# Tuning a minibinder against ribosomal protein bS20

The target was bS20, a bacterial protein that binds RNA in the small ribosomal subunit. The site was a mostly helical surface rich in lysine and arginine, and the binder was an 89-residue minibinder.

Target sequence: MAHHKSAIKRLKTNEKSRVRNHSAKSRCRTLEKNLRAAVQSGKKNEAETQLQVVQKALDQARSHGILKAETVSRKKGRLMKLVNQLTA

Starting binder: PPMSREDLEELKRLGREAIEVGEEAEKSDKAEARARLKRIREDVREFRGLAGRPLARDAIEDVVDELLDDDSEDAPEYIAEALENARLQ

Folding the sequences together gives this model.
Amino acid sequence: MAHHKSAIKRLKTNEKSRVRNHSAKSRCRTLEKNLRAAVQSGKKNEAETQLQVVQKALDQARSHGILKAETVSRKKGRLMKLVNQLTA
Amino acid sequence: PPMSREDLEELKRLGREAIEVGEEAEKSDKAEARARLKRIREDVREFRGLAGRPLARDAIEDVVDELLDDDSEDAPEYIAEALENARLQ
């Protein structure tokens, strides 16, 4: 009984976490897309503002274990490079 | 100017291959699948059809890197978005 209840609880927690993680990843992806669109359009101020928003969202996802630290570092580096090419 | 139809079709092929290999990497022999994913990443980096399209190249490379991190669930959606942006650039 205790073993069975623990397994049931873990299954429910895993599915709820999977749905939440997907939503958080989707938010990060949307913010990344918005930043790339601002860079493509040459909107320097919008790109700089969106970069701060994206970096915060990526750091939050890392802090919650949703994205791996390596993934977050790589995404931030890529996005900073894109914005720097615009502002340079 | 818009990407040529030939270049867009080749980029679509690379994207489909990356998705298939990434799904296999999650199910089976990760060493061989990961090696293939790394080769696909280099093919994207070297693809002449993305010359002058660094935003599209970056977006596609980012999805391949996510596949290397065992995150294949949303890769088809992300690849489709990157292809559409590449077509429009």

Every structure, gain and loss described here was a computational estimate, not a measurement. Each design was compared with the parent, meaning the best design up to that point. Mutations always refer to the binder.

## Helix 3 of the binder

The first design combined D58Q, V63Y and D69Q in helix 3. The starting binder had no reliable docking position, so no contacts could be assigned to the old residues. Once these mutations were introduced, the predicted interaction weakened. Trading two acids for amides and adding an aromatic ring left the docking unresolved.

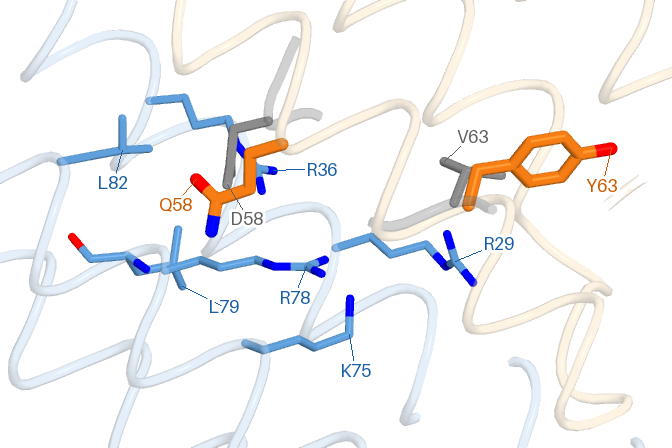
D58Q and V63Y with target R29, R36, K75 and R78; in close-ups, old side chains are gray, new ones orange and target residues blue. The close-ups each come from a single predicted structure, whose polar contacts are dashed; only those that persist from model to model count as bonds in the text.

The second design put D58I and A59F in helix 3 and Y78F in helix 4, again at positions without known partners. Following these changes, the binder was predicted to hold the target less tightly. The extra hydrophobic surface produced no dependable fit.

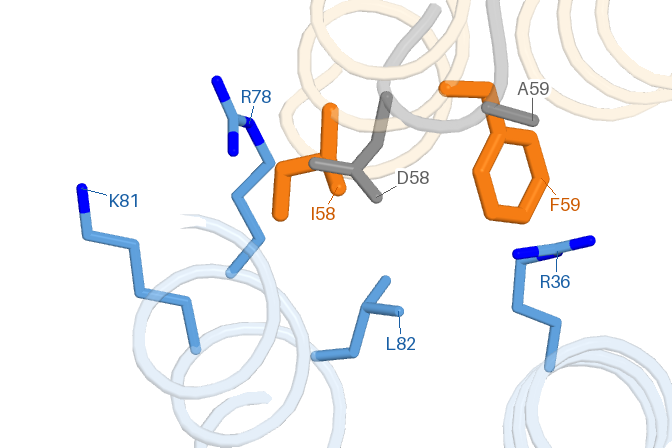
D58I and A59F with target R36, R78, K81 and L82.

Next came L55F and E61D in helix 3, with D71S in the following loop. According to the prediction, this variant bound worse than the parent. It enlarged a hydrophobic residue, shortened one acid and removed another, but its placement was too uncertain to show which mattered.

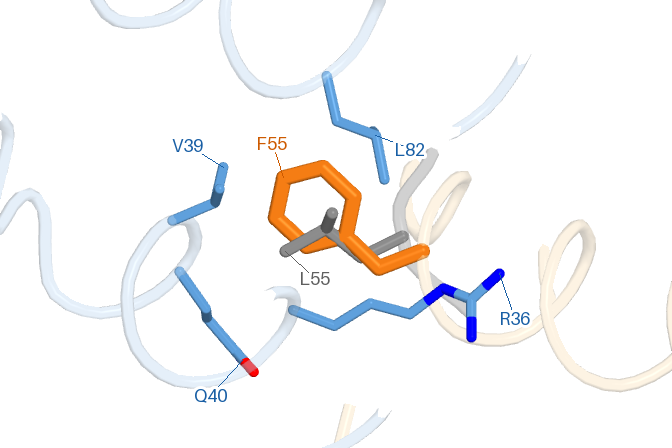
L55F with target R36, V39, Q40 and L82.

D62R and D65K reversed two charges on helix 3. With both in place, the modelled interaction weakened. No trustworthy complex emerged, though adding positive charge opposite such a basic target was a plausible liability.

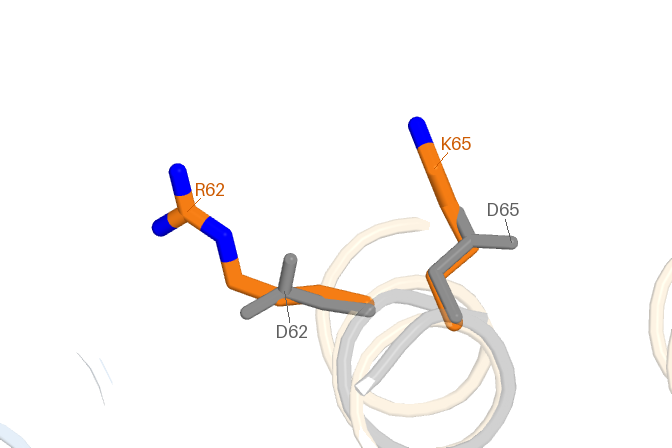
D62R and D65K, with the old binder overlaid on the new pose and no target residue near enough to draw.

D58G, E61P and D65S in helix 3 came with D71N in the loop, replacing four acids. Following these mutations, predicted binding was looser and the docking stayed uncertain. Glycine and proline both tend to destabilize helices, which may have compounded the loss of charge.

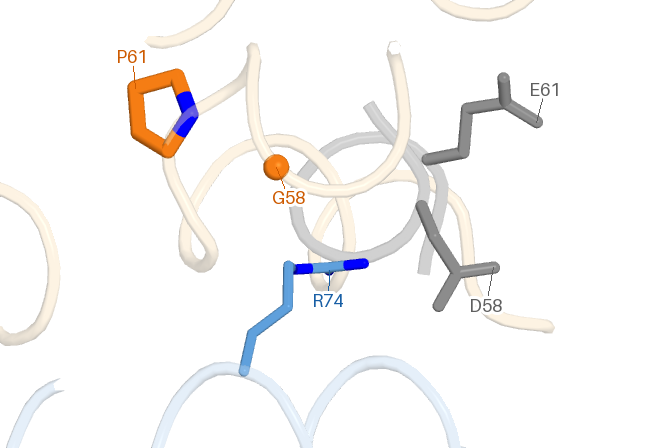
D58G and E61P with target R74, the old binder overlaid on the new pose.

Another design combined E61I and E66A in helix 3, E73N in the loop and Y78F in helix 4. It was computed to bind worse than the parent. Three carboxylates and a hydroxyl were gone, but there were no credible contacts to explain the result.

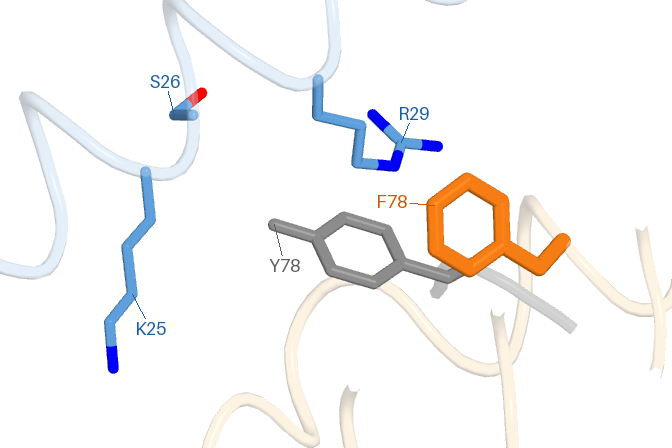
Y78F with target K25, S26 and R29.

## Helix 3 and the loop that follows

D69L, at the end of helix 3, was paired with D74H in the loop. Once these two aspartates were replaced, the predicted interaction weakened. The binder still lacked a settled position, and the starting sequence remained the parent.

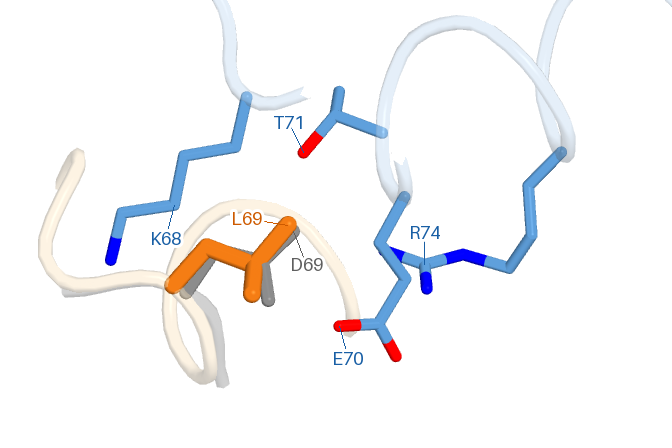
D69L with target K68, E70, T71 and R74.

D58S, D62I and E66Q in helix 3 were then combined with D74H, all replacing acids without established partners. Following these mutations, the binder was predicted to bind more tightly, and this design became the parent.

A defined interface appeared. S58 rested against target L82, I62 lay against target K75, R78 and L79, and Q66 hydrogen-bonded to target K75. In the loop, H74 hydrogen-bonded to target S26 and touched R29. These uncharged side chains seemed to supply specific packing and hydrogen bonds, though none could be credited alone.

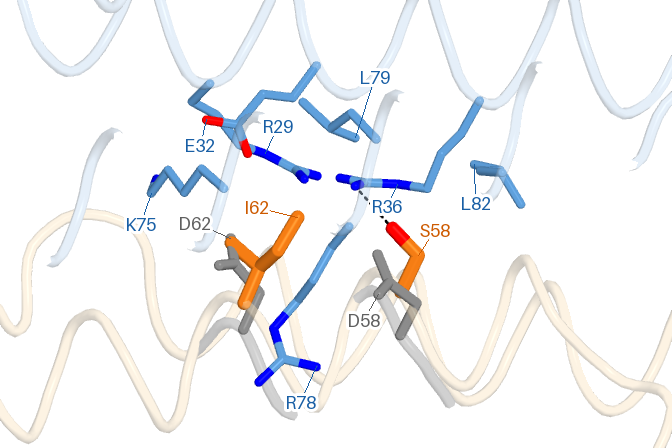
D62I and D58S with target R36, K75, R78, L79 and L82.

The next design made the reversion I62D and added D69L. I62 had contacted target K75, R78 and L79, while D69 had touched target K68, hydrogen-bonded to T71 and formed a salt bridge with R74. According to the prediction, the variant bound better than the parent, and both mutations were kept.

D62 formed salt bridges with target R36 and R78, despite sitting near the like-charged E32. L69 nestled against target K68, E70 and T71, with a backbone hydrogen bond to K68. Isoleucine at 62 was evidently dispensable. This design differed from the earlier D69L/D74H variant only by D58S and E66Q, suggesting that one or both helped establish the fit.

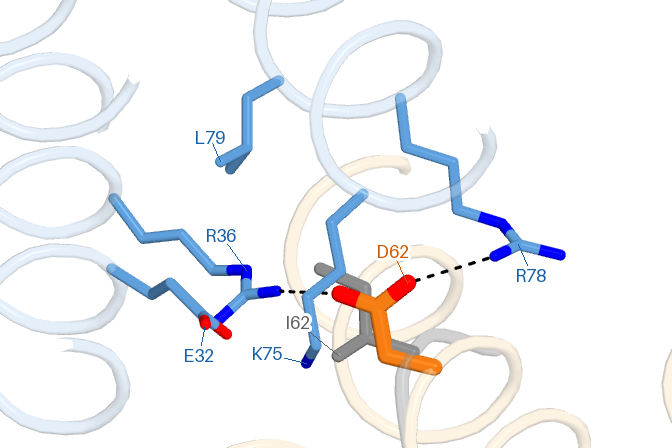
I62D with target E32, R36, K75, R78 and L79.

A59V and E73D followed. A59 had only grazed target R36, while E73 hydrogen-bonded to target H22 and lay against H22 and K25. Once the pair was introduced, the predicted interaction weakened sharply. The binder lost its defined position, and the earlier contacts did not explain so large an effect from such conservative changes.

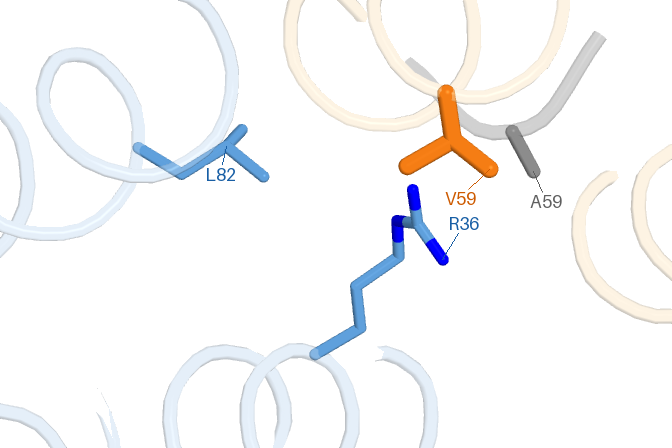
A59V with target R36 and L82, the variant overlaid on the parent's pose.

A59V was also tried with E73F and E81N. Besides the contacts at 59 and 73, this involved E81 in helix 4, which bridged to target R29 and R36 and touched K33. Following these mutations, the binder was expected to bind far less tightly, and its docking became unreliable. Removing two acids from a basic surface was a likely contributor.

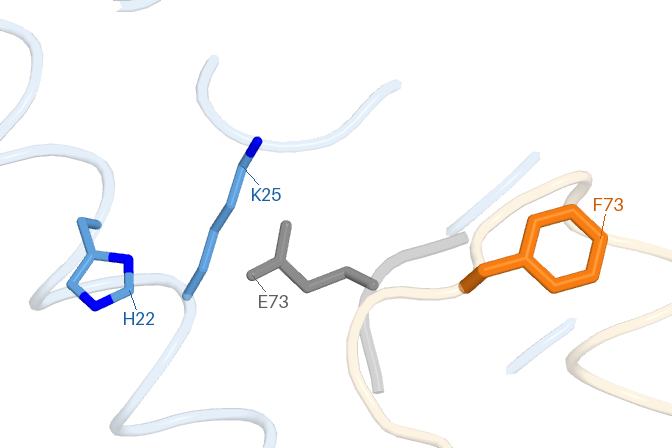
E73F with target H22 and K25.

## The faces of helices 3 and 4

E61F, Y78N and L88N altered both helices. E61 had formed a salt bridge with target R78, and L88 had just brushed target Q40. Y78 had lain against target R29 and E32 while hydrogen-bonding to E32 and K75. This variant was predicted to bind far worse than the parent, with no convincing placement. Phenylalanine could not replace the salt bridge, and asparagine probably lacked the tyrosine's reach.

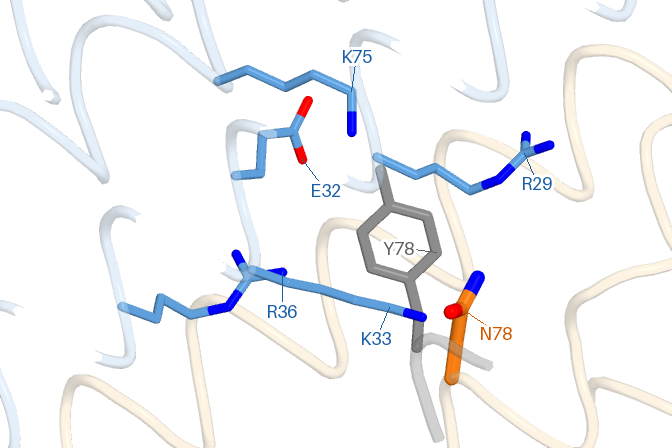
Y78N with target R29, E32, K33, R36 and K75.

E61T and D65H replaced neighboring acids on helix 3. Both had paired with target R78, and D65 also with target R74. With these mutations, the modelled interaction became much weaker and the docking uncertain. Losing both carboxylates probably left those arginines without their main partners.

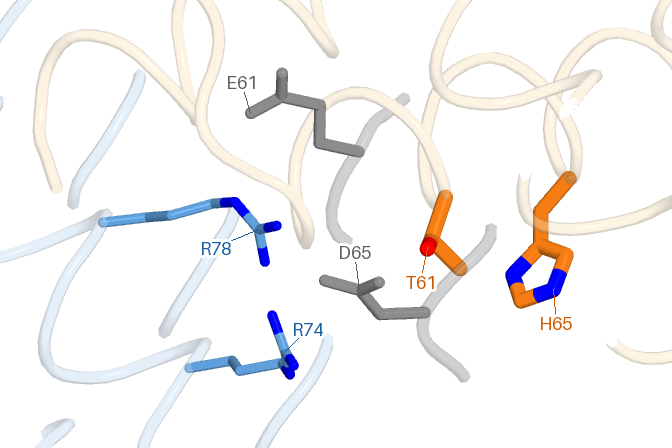
D65H and E61T with target R74 and R78, the variant overlaid on the parent's pose.

A59V was next paired with I79F in helix 4. A59 had been in marginal contact with target R36, and I79 had no consistent target contact. Following these changes, predicted binding tightened, and this design became the parent.

V59 now packed against target R36, while F79 stayed out of steady contact. D62 gained a salt bridge to target K75 and E77 reached target R29, although binder P54, S58 and E61 gave up some contacts. Since A59V had also appeared in two much weaker designs, its value seemed to depend on context. F79 might have acted through the binder's own packing.

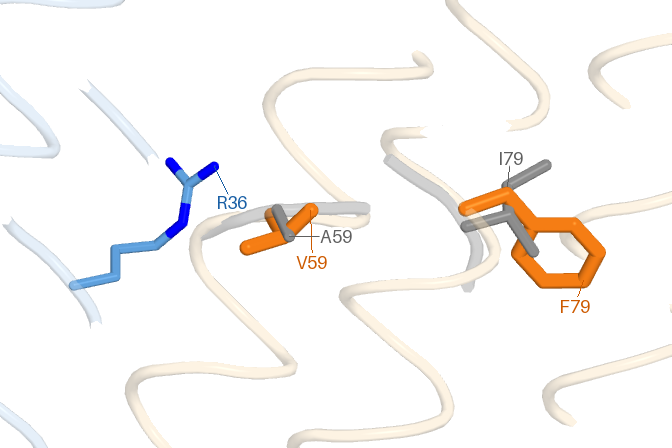
A59V and I79F with target R36.

E77K and E81Q both fell on helix 4. E77 had rested against target R29, while E81 touched target K33 and bridged to R36. According to the prediction, the variant bound far worse than the parent. No reliable arrangement remained, plausibly because a lysine and a neutral amide suited this basic patch poorly.

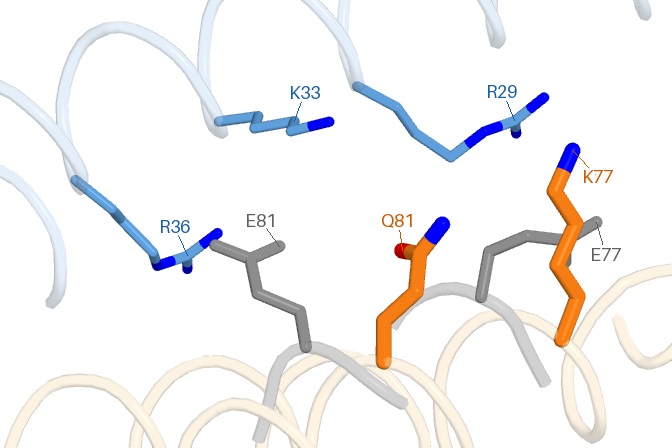
E81Q and E77K with target R29, K33 and R36.

E73R and Y78K introduced two positive charges. E73 had hydrogen-bonded to target H22 and bridged to K25, while Y78 retained its contacts with target R29, E32 and K75. Once both were replaced, the computed interaction weakened greatly and the binder no longer docked consistently. Repulsion from the target's basic side chains and loss of the tyrosine ring were both plausible causes.

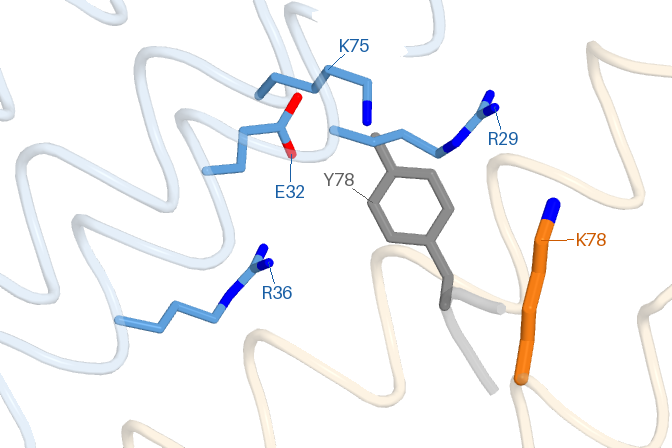
Y78K with target R29, E32, R36 and K75.

## The loops and the flanking helices

L55V, E61M and Q66N in helix 3 came together with E73D. L55 had sat among target R36, V39, Q40 and L82. E61 had paired with target R78, Q66 had touched target K75, and E73 had engaged target H22 and K25. Following these mutations, the binder was predicted to bind far less tightly.

It also docked differently. V55 met target V39, Q85 and L86, N66 hydrogen-bonded to target R78, and neither M61 nor D73 held a steady contact. Shortening three side chains and removing a salt bridge may have undermined the original arrangement.

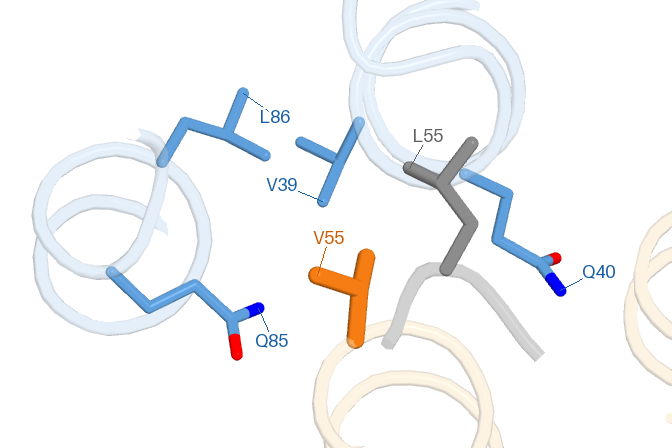
L55V with target V39, Q40, Q85 and L86, the old binder overlaid on the new pose.

Another design combined R53F, in the loop before helix 3, with E73D and helix 4's A75V. Neither R53 nor A75 had a regular target partner, while E73 had its hydrogen bond to target H22 and salt bridge to K25. This variant was predicted to bind better than the parent and replaced it.

D73 lost the hydrogen bond but kept the salt bridge and still touched both residues. D71 gained contact with target K25, E61 packed against target R78 again, and Q66 traded packing for a hydrogen bond to target K75. F53 and V75 made no lasting target contacts, so any contribution was probably indirect. Given E73D's two earlier appearances, the shorter acid seemed to work only in some backgrounds.

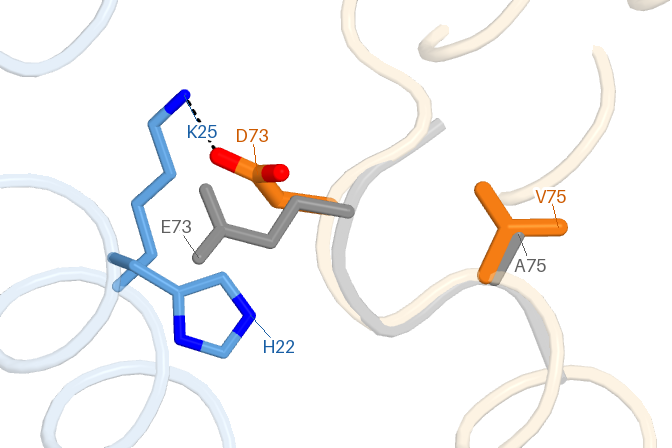
E73D and A75V with target H22 and K25.

H74D was paired with E81Y. H74 had lain against target H22, K25 and S26, hydrogen-bonding to H22 and to the backbone of H22 and S26. E81 had bridged to target R29 and R36 and touched K33. Once these mutations were introduced, the predicted interaction weakened sharply, and the docking became unreliable. Aspartate probably could not reproduce the histidine's ring contacts, and tyrosine could not supply the salt bridges.

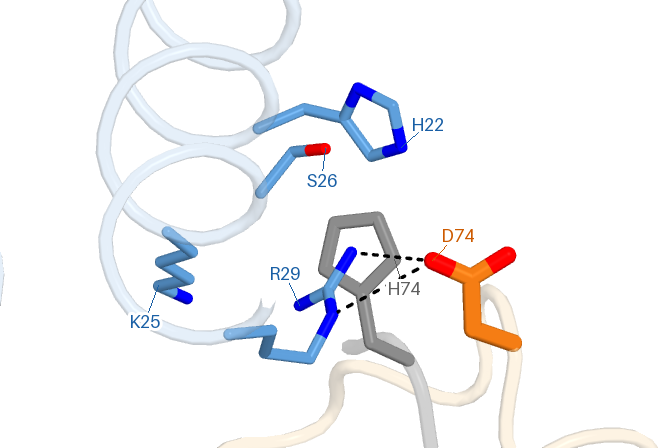
H74D with target H22, K25, S26 and R29.

## The interface as a whole

The best design carried R53F, D58S, A59V, E66Q, D69L, E73D, D74H, A75V and I79F. It had a confidently modelled interface and was predicted to bind far better than the starting binder.

Final binder: PPMSREDLEELKRLGREAIEVGEEAEKSDKAEARARLKRIREDVREFRGLAGFPLARSVIEDVVDQLLLDDSDHVPEYFAEALENARLQ

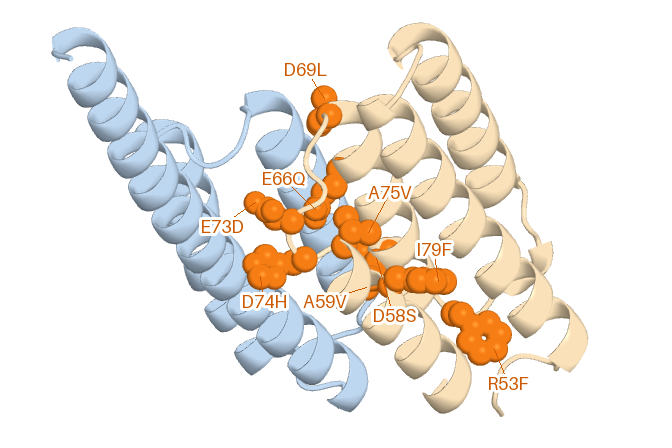
The final complex, with the target in pale blue, the binder in pale orange and side chains that differ from the start as orange spheres.

The predictions favored acids placed opposite the target's basic residues. On helix 3, E61, D62 and D65 served target R74, K75 and R78. The loop's D71 and D73 paired with target K25, while helix 4's E77 touched target R29 and E81 bridged to R29 and R36.

Elsewhere they favored packing and hydrogen bonding. That meant hydrophobic L55 and V59 near target R36, a small S58 against target L82, and L69 against target E70 and T71. It also meant an amide at 66 for target K75, a histidine at 74 for target H22 and S26, and a tyrosine at 78 spanning target R29, E32 and K75.

The predictions disfavored new positive charges on the binding face, removal of the acids at 61, 65 and 81, and replacement of Y78. Every design changed several residues at once, so these preferences applied most firmly to combinations, and even conservative mutations needed checking in each new parent.